Client: The target is a phage tail assembly protein from Neisseriales.

Target sequence: MSKTIIVALENPVTRGQQEIKQVELRRPTVNTLKGTSLTDVLNMDVNALVVVLPRLTTPTLTQRDVQNMDPADLLALGQEVSAFLVPKSVVDQVKAEIGEKTEPTETTGSTKESAPA

Starting minibinder: NREELERELIRLFRRLLRFRERVRRLIRRYGREIRSSGLSDEERREATRDFMREFEREREDFRRNNNSDFADVIRRFRELEQ

Here is the predicted structure of the unmutated complex.
């Protein structure tokens, strides 16, 4: 099952008479990164986020929406994309090092990452 | 070989988590600043510019402490997992 995360937007994106108050963010694939790079996304390069976020959001944020949205919301989305891109085995090893299972085990649909660390 | 890659990935991931936490704090502070009073459009644009400048400073610090190995190390680790 694909993992998704719901992100509430501080400042809704307007599309005509509709307001987008939250988006569902999907897990990136190799095709998501076409036209940019893994390193640029992990470094939260804004131009990279403009490229990938339209491919990952439901409802779809267009590149124009992303370019015009509240920058704090843009960066919040970028942080969630970054979280998807780290290998599972690395996440498990780091969690083991910082304290044995102080956080809930990652499972599909039961983890919310819009909250503070 | 594998052990060295794992240690390097863990170190890079720890730096990524620290960067994410710093950016999260910037976002929270910016949100409070923007909401704290009725800002004019010009004041909002200045606050946004200052926020983005501070973010770029944090991003640059993160990039300086990480070399260009991030994607390469992850790729090599995935090759070893096969």

Consultant: All structures and binding effects here are computed estimates that only experiments could confirm.

Client: The first candidate changes the binder with I10E, R59Y and R78N. How does it fare?

Consultant: It is predicted to bind much worse, with no reliable placement on the target. I10 lay against target Q93 and V94, R59 formed a salt bridge with target D45, and R78 only grazed target L85. Losing the hydrophobic contact or the charge pair could be responsible.

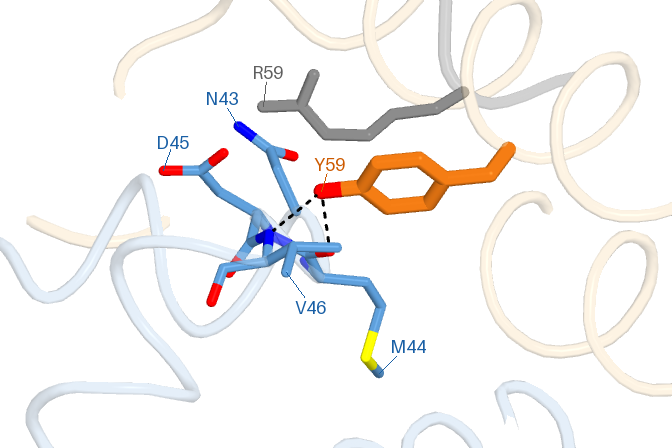
R59Y near target N43, M44 and D45, with the old side chain gray, the new one orange and target residues blue. Throughout, dashed lines are the polar contacts of just the one model drawn; some don't hold up in repeat predictions, and the text doesn't count them.

Client: What about R14Q alone?

Consultant: Predicted binding is far worse, and the pose becomes uncertain. R14 paired with target E97. Glutamine is polar but uncharged, so that salt bridge probably matters.

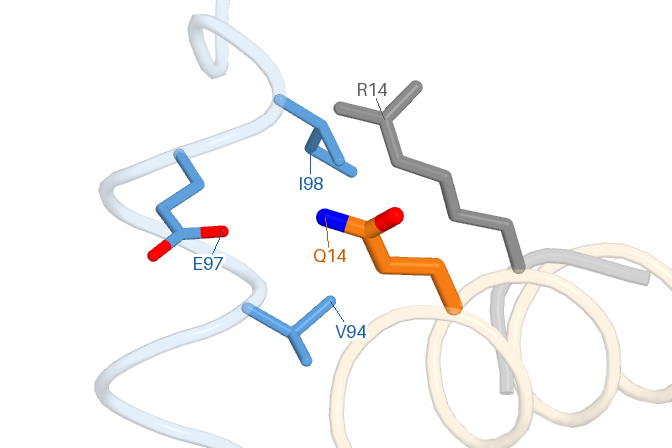
R14Q with target V94, E97 and I98.

Client: And S68D, in the second helix?

Consultant: This is predicted to bind better and becomes the working design. Neither residue touches the target consistently. Binder F19 and R59 make new contacts with target N43, but others are lost, leaving the gain unexplained.

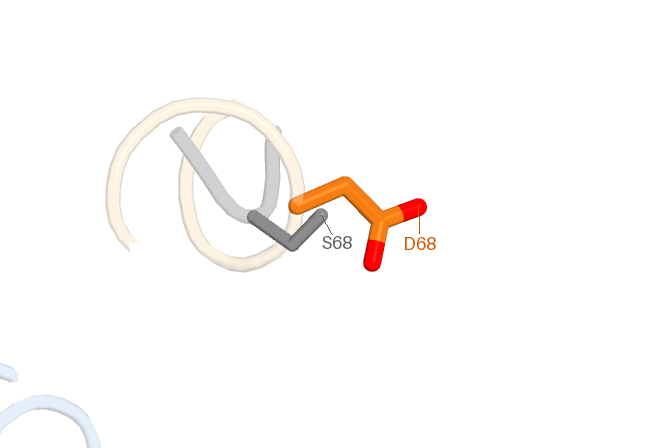
S68D, with no target residue close enough to draw.

Client: Next come R24Q and F55M.

Consultant: The pair is predicted to bind much worse. Position 24 still skims target Q79, and methionine meets target M44 and L75 as F55 did. The contacts don't explain this, though a flexible chain may fill that hydrophobic site less well than a ring.

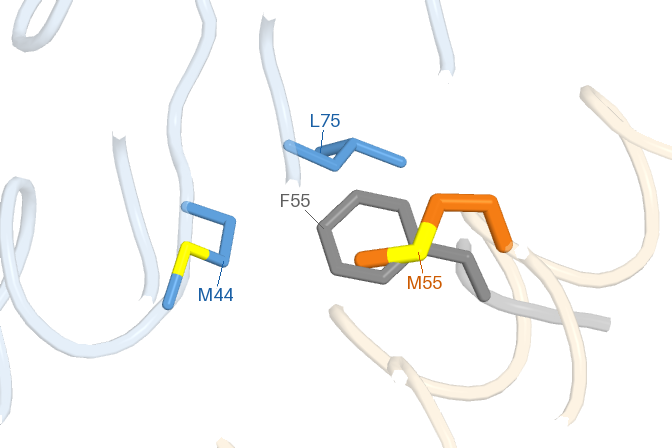
F55M beside target M44 and L75.

Client: How about F13W, R59E and R63Q?

Consultant: Much worse binding is predicted, with no dependable pose. Tryptophan may crowd the site F13 occupied at target V86, P87 and V90, while glutamate replaces the positive partner of target D45 with a like charge. R63 hardly reached target N43.

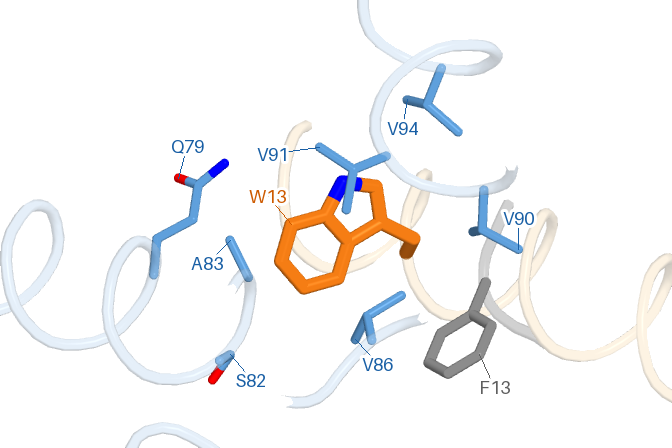
F13W among target V86, V90, V91 and V94.

Client: What do R20W, R35H and F55I do?

Consultant: They too are predicted to bind far worse, and no clear complex emerges. R20 hydrogen-bonded to target Q79 and S82, R35 paired with target E10, and F55 covered target M44 and L75. Any of these changes could contribute.

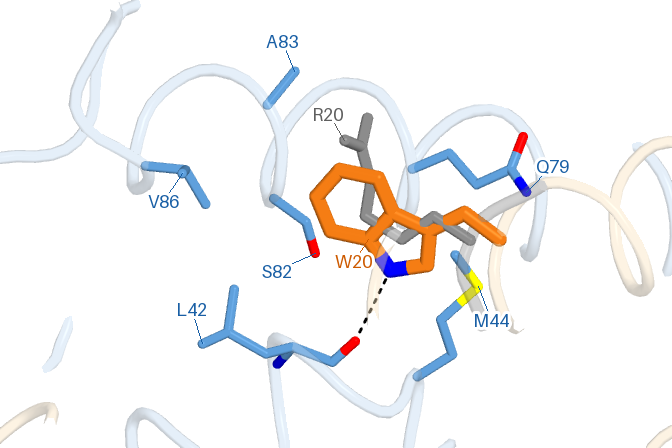
R20W near target M44, Q79, S82 and A83.

Client: Suppose we combine I10V, F13Y and G31R.

Consultant: That candidate is predicted to bind better, and all three carry forward. V10 nestles against target V90, Q93 and V94, where isoleucine had only brushed Q93. Y13 keeps target V86 and V90, trading P87 for V91 and V94. Glycine made no lasting contact, whereas R31 forms salt bridges with target E10, D70 and D73. Both the packing and the charge pairing may help.

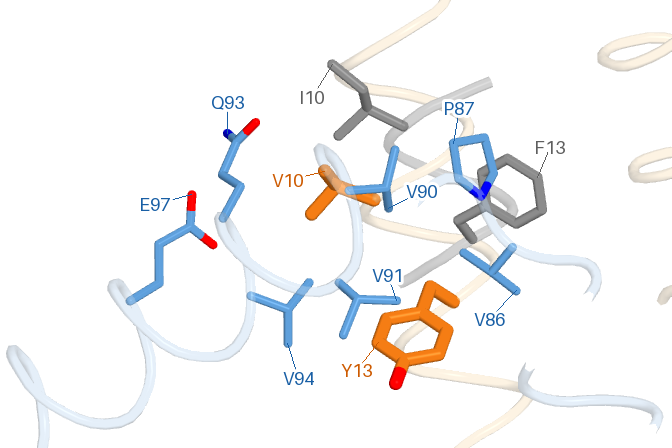
F13Y and I10V with target V86, V90, V91, Q93 and V94.

Client: Then L9I with R31K?

Consultant: The prediction is worse binding. Isoleucine, branched nearer the backbone, loses leucine's hold on target P87 and V90. Lysine rests against target E10 and A72 but, despite its charge, forms none of arginine's salt bridges here.

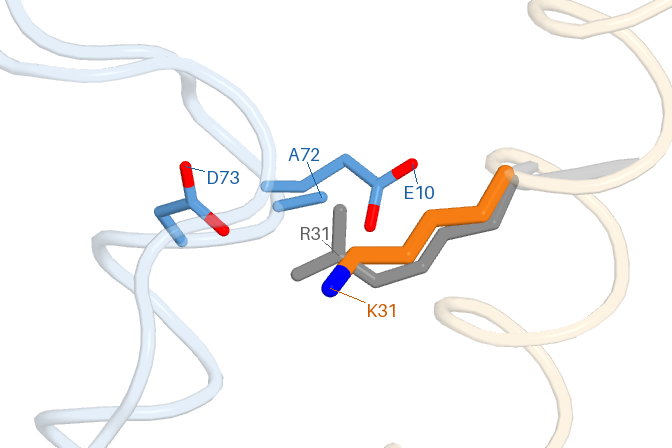
R31K near target E10, A72 and D73, with the old binder laid onto the new pose.

Client: And Y13N with F19Y?

Consultant: Predicted binding is about the same, so the working design stays. N13 retains only target V86 from the valine patch. Y19 keeps phenylalanine's contacts with target N43 and M44 and adds a hydrogen bond to that asparagine's backbone, possibly offsetting the loss.

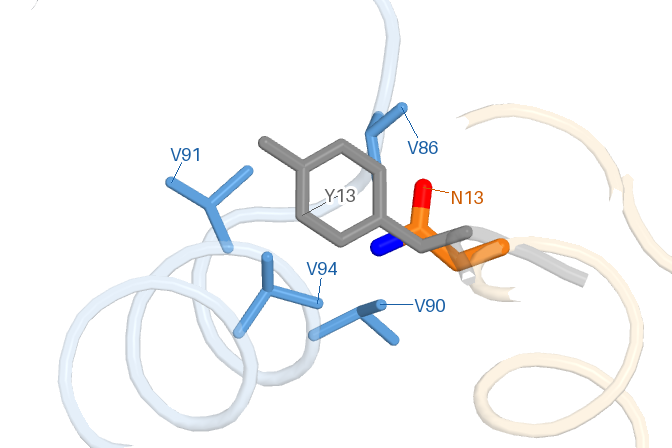
Y13N with target V86, V90, V91 and V94.

Client: What happens with R20F and I27R?

Consultant: They are predicted to bind better, giving a new working design. F20 gives up a salt bridge with target E80 but spreads across target M44, Q79, S82 and A83. R27 preserves isoleucine's contacts with target A72 and L75, adds A76 and hydrogen-bonds to Q79. Arginine's long stem and polar tip seem to suit this mixed surface.

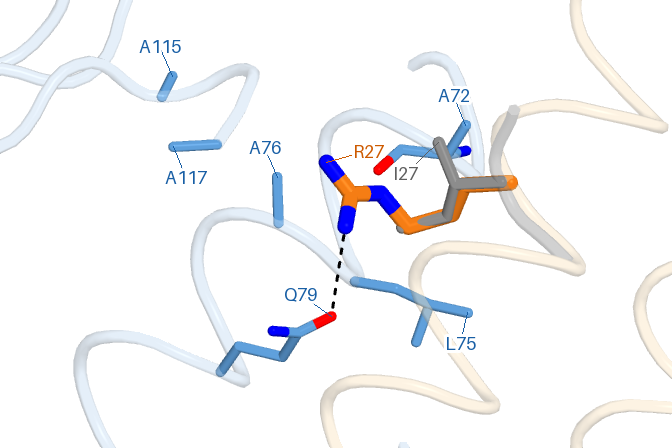
I27R alongside target A72, L75, A76 and Q79.

Client: How do V10W and R31I compare?

Consultant: This candidate is predicted to bind worse. Tryptophan keeps valine's contacts with target Q93 and V94 and extends to E97. I31 still touches target E10 and A72 but cannot form salt bridges, and a nonpolar group may sit poorly beside those acids.

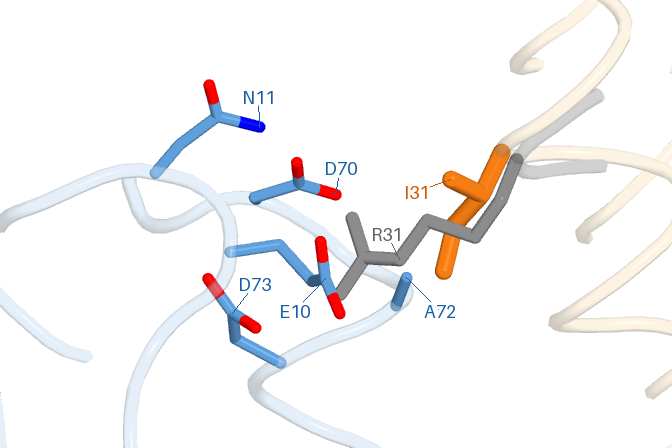
R31I near target E10, D70, A72 and D73.

Client: Next are Y13I, F62Q and A71L.

Consultant: Together they are predicted to bind far worse. I13 still covers the target valines, Q62 largely loses phenylalanine's contact with target N43, and position 71 shifts from target T39 to L38. Since position 13 has already tolerated losing its ring in another combination, the second-helix substitutions are also suspects.

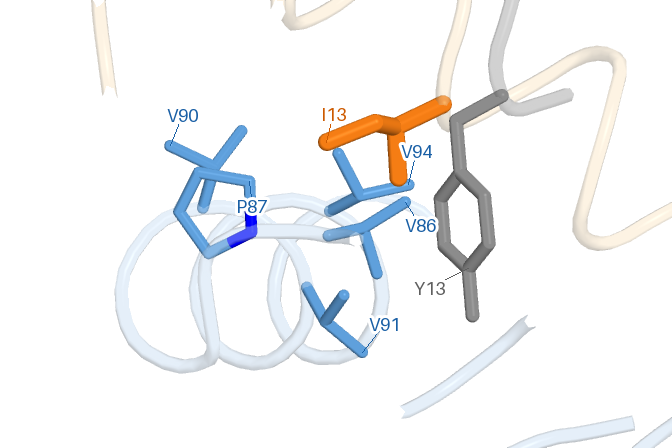
Y13I among target V86, V90, V91 and V94.

Client: What of R14M, Y30R and R31M?

Consultant: Binding is predicted to be much worse, without a trustworthy pose. The methionines remove the positive partners of target E97 and of target E10, D70 and D73, while Y30R takes a ring off target P71 and A72. Given R14Q, losing R14 might be enough.

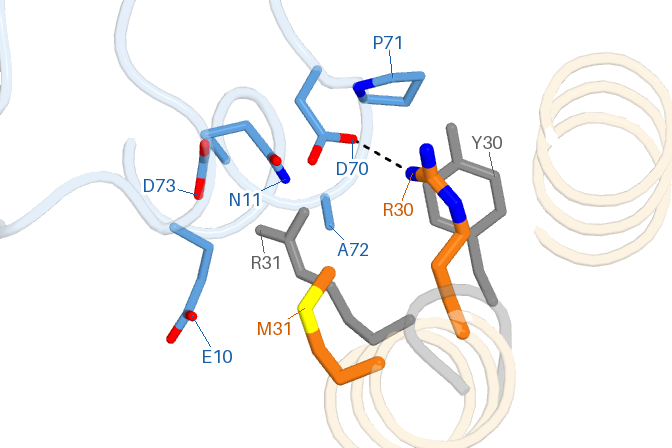
R31M and Y30R near target E10, D70, P71, A72 and D73.

Client: And E6A, F19A and R31F?

Consultant: Again, far worse binding is predicted. E6 was marginal near target Q93, and alanine makes no stable contact. A19 falls short of target M44, which F19 covered, and F31 touches target E10 and A72 without salt bridges. Uncovering the methionine may compound the lost charge pairing.

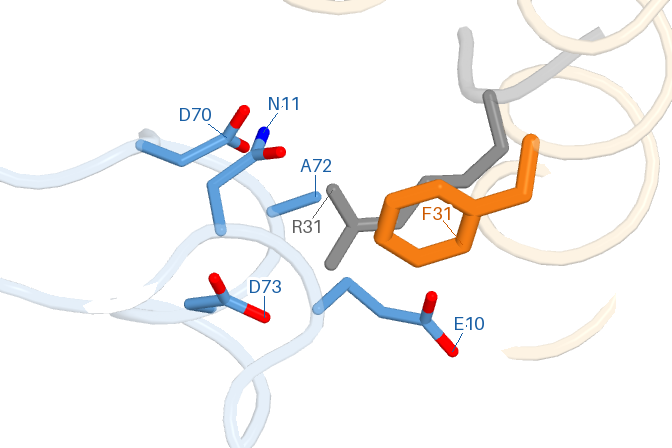
R31F with target E10, D70, A72 and D73.

Client: How about E6I, R63A and N67G?

Consultant: These are predicted to bind better and join the working design. I6 remains peripheral at target Q93. A63 sits against target N43, which arginine only grazed, while G67 gives up asparagine's hydrogen bonds to target T39 and N43. Binder R75 and D68 now bond to those two, respectively, so smaller side chains may let the helix settle differently.

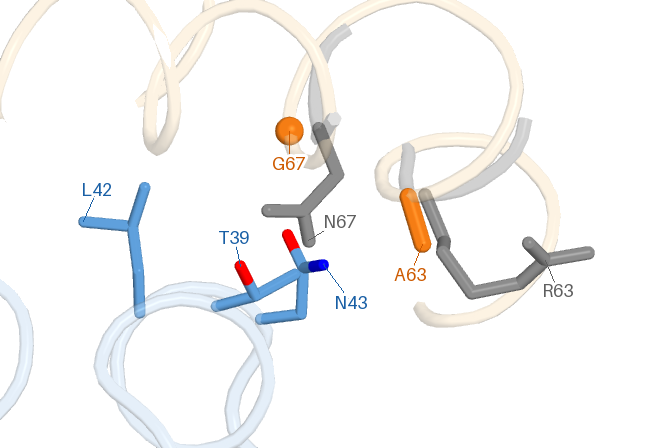
N67G and R63A beside target T39, L42 and N43.

Client: What about F20R, R31A and D68E?

Consultant: That combination is predicted to bind worse. R20 regains the salt bridge with target E80 but loses the ring's contacts with target M44, S82 and A83. A31 no longer reaches the acidic cluster, and position 68 switches its hydrogen bond from target N43 to T39. The blame can't be divided among them.

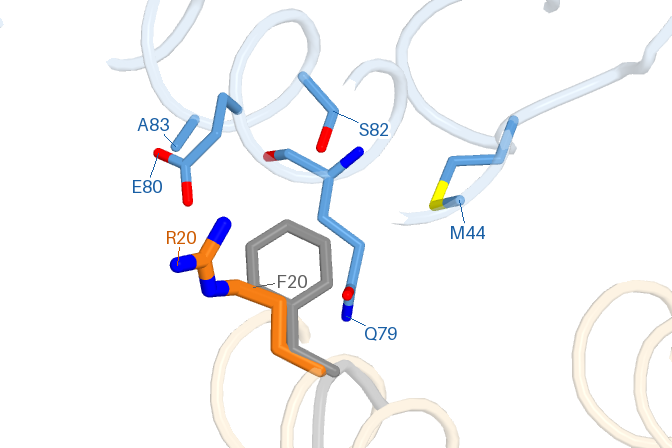
F20R near target M44, Q79, E80, S82 and A83.

Client: And F20W by itself?

Consultant: It is predicted to bind worse. Tryptophan still lies on target Q79, S82 and A83 but misses M44, suggesting that phenylalanine's smaller ring fits this site better.

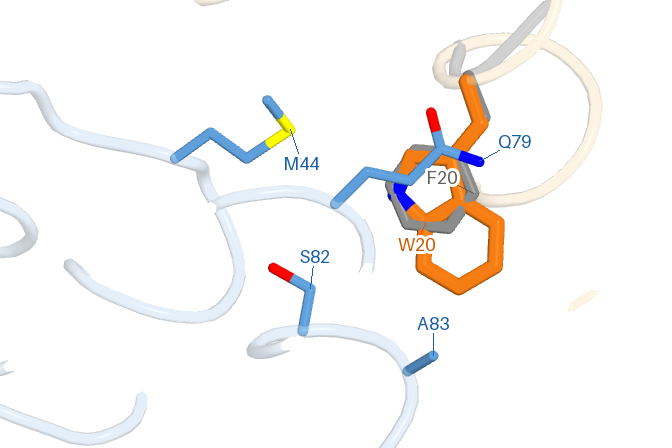
F20W with target M44, Q79, S82 and A83.

Client: What do R31S and R75I give?

Consultant: Predicted binding is essentially unchanged, and neither is kept. Serine replaces arginine's salt bridges with a hydrogen bond to target E10. I75 drops the hydrogen bond to target T39 and just brushes L38. So R31's salt bridges appear dispensable, at least in this pairing.

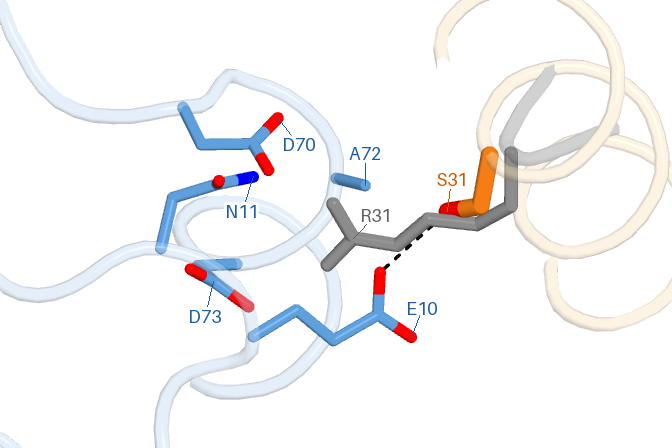
R31S near target E10, D70 and D73.

Client: And F20D with R31K?

Consultant: Worse binding is predicted. D20 hydrogen-bonds to target Q79 but surrenders the ring's broad packing. K31 keeps the salt bridge with target E10, losing those with D70 and D73. Since serine was tolerated there, position 20 seems the likelier cause.

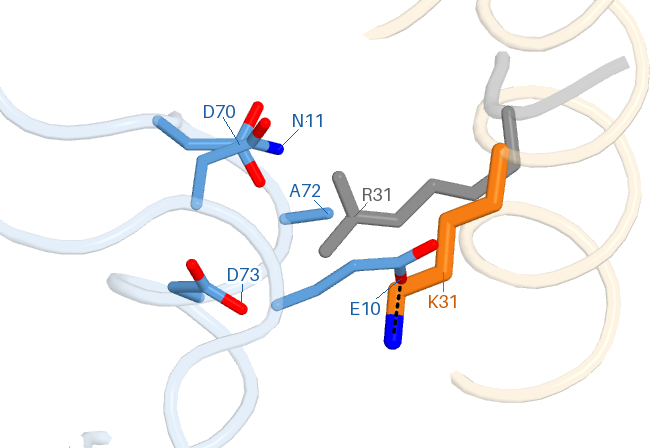
R31K beside target E10, D70, A72 and D73.

Client: Which design is best overall?

Consultant: The one carrying E6I, I10V, F13Y, R20F, I27R, G31R, R63A, N67G and S68D. It is predicted to bind far better than the start, with a confidently modelled interface.

Final sequence: NREELIRELVRLYRRLLRFFERVRRLRRRYRREIRSSGLSDEERREATRDFMREFEREREDFARNNGDDFADVIRRFRELEQ

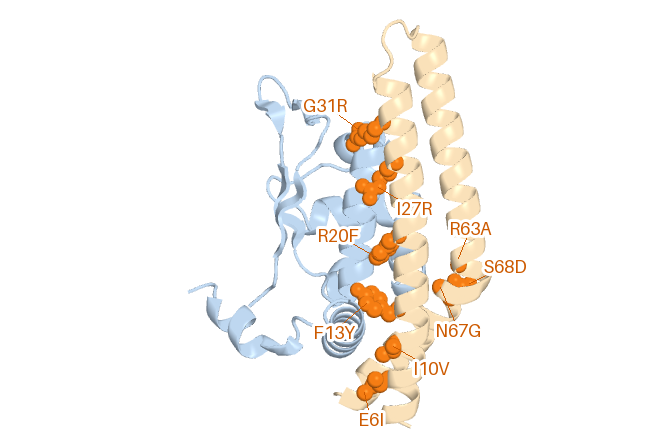
The final complex, with the target pale blue, the binder pale orange and side chains that differ from the start as orange spheres.

Client: So what does this target want from a binder?

Consultant: The predictions favor a hydrophobic core flanked by positive charges. Binder F19, F20 and F55 gather around target M44, with phenylalanine preferred to tryptophan at 20. L9, V10 and Y13 cover the target's valine patch from V86 to V94, although the ring at 13 may be replaceable. Y30 and F51 lie on target P71 and A72.

Around that core, they favor R14 opposite target E97, R27 reaching target Q79, and arginine, or perhaps serine, at 31 by target E10. Near target N43, the best design has R59, small residues at 63 and 67, and aspartate at 68.

Avoid removing R14's charge or enlarging F20. Candidates that replace R59 or F55, shrink F19 to alanine, or put lysine or a nonpolar residue at 31 are also predicted to bind worse, but those substitutions always come with others, so those warnings are less certain.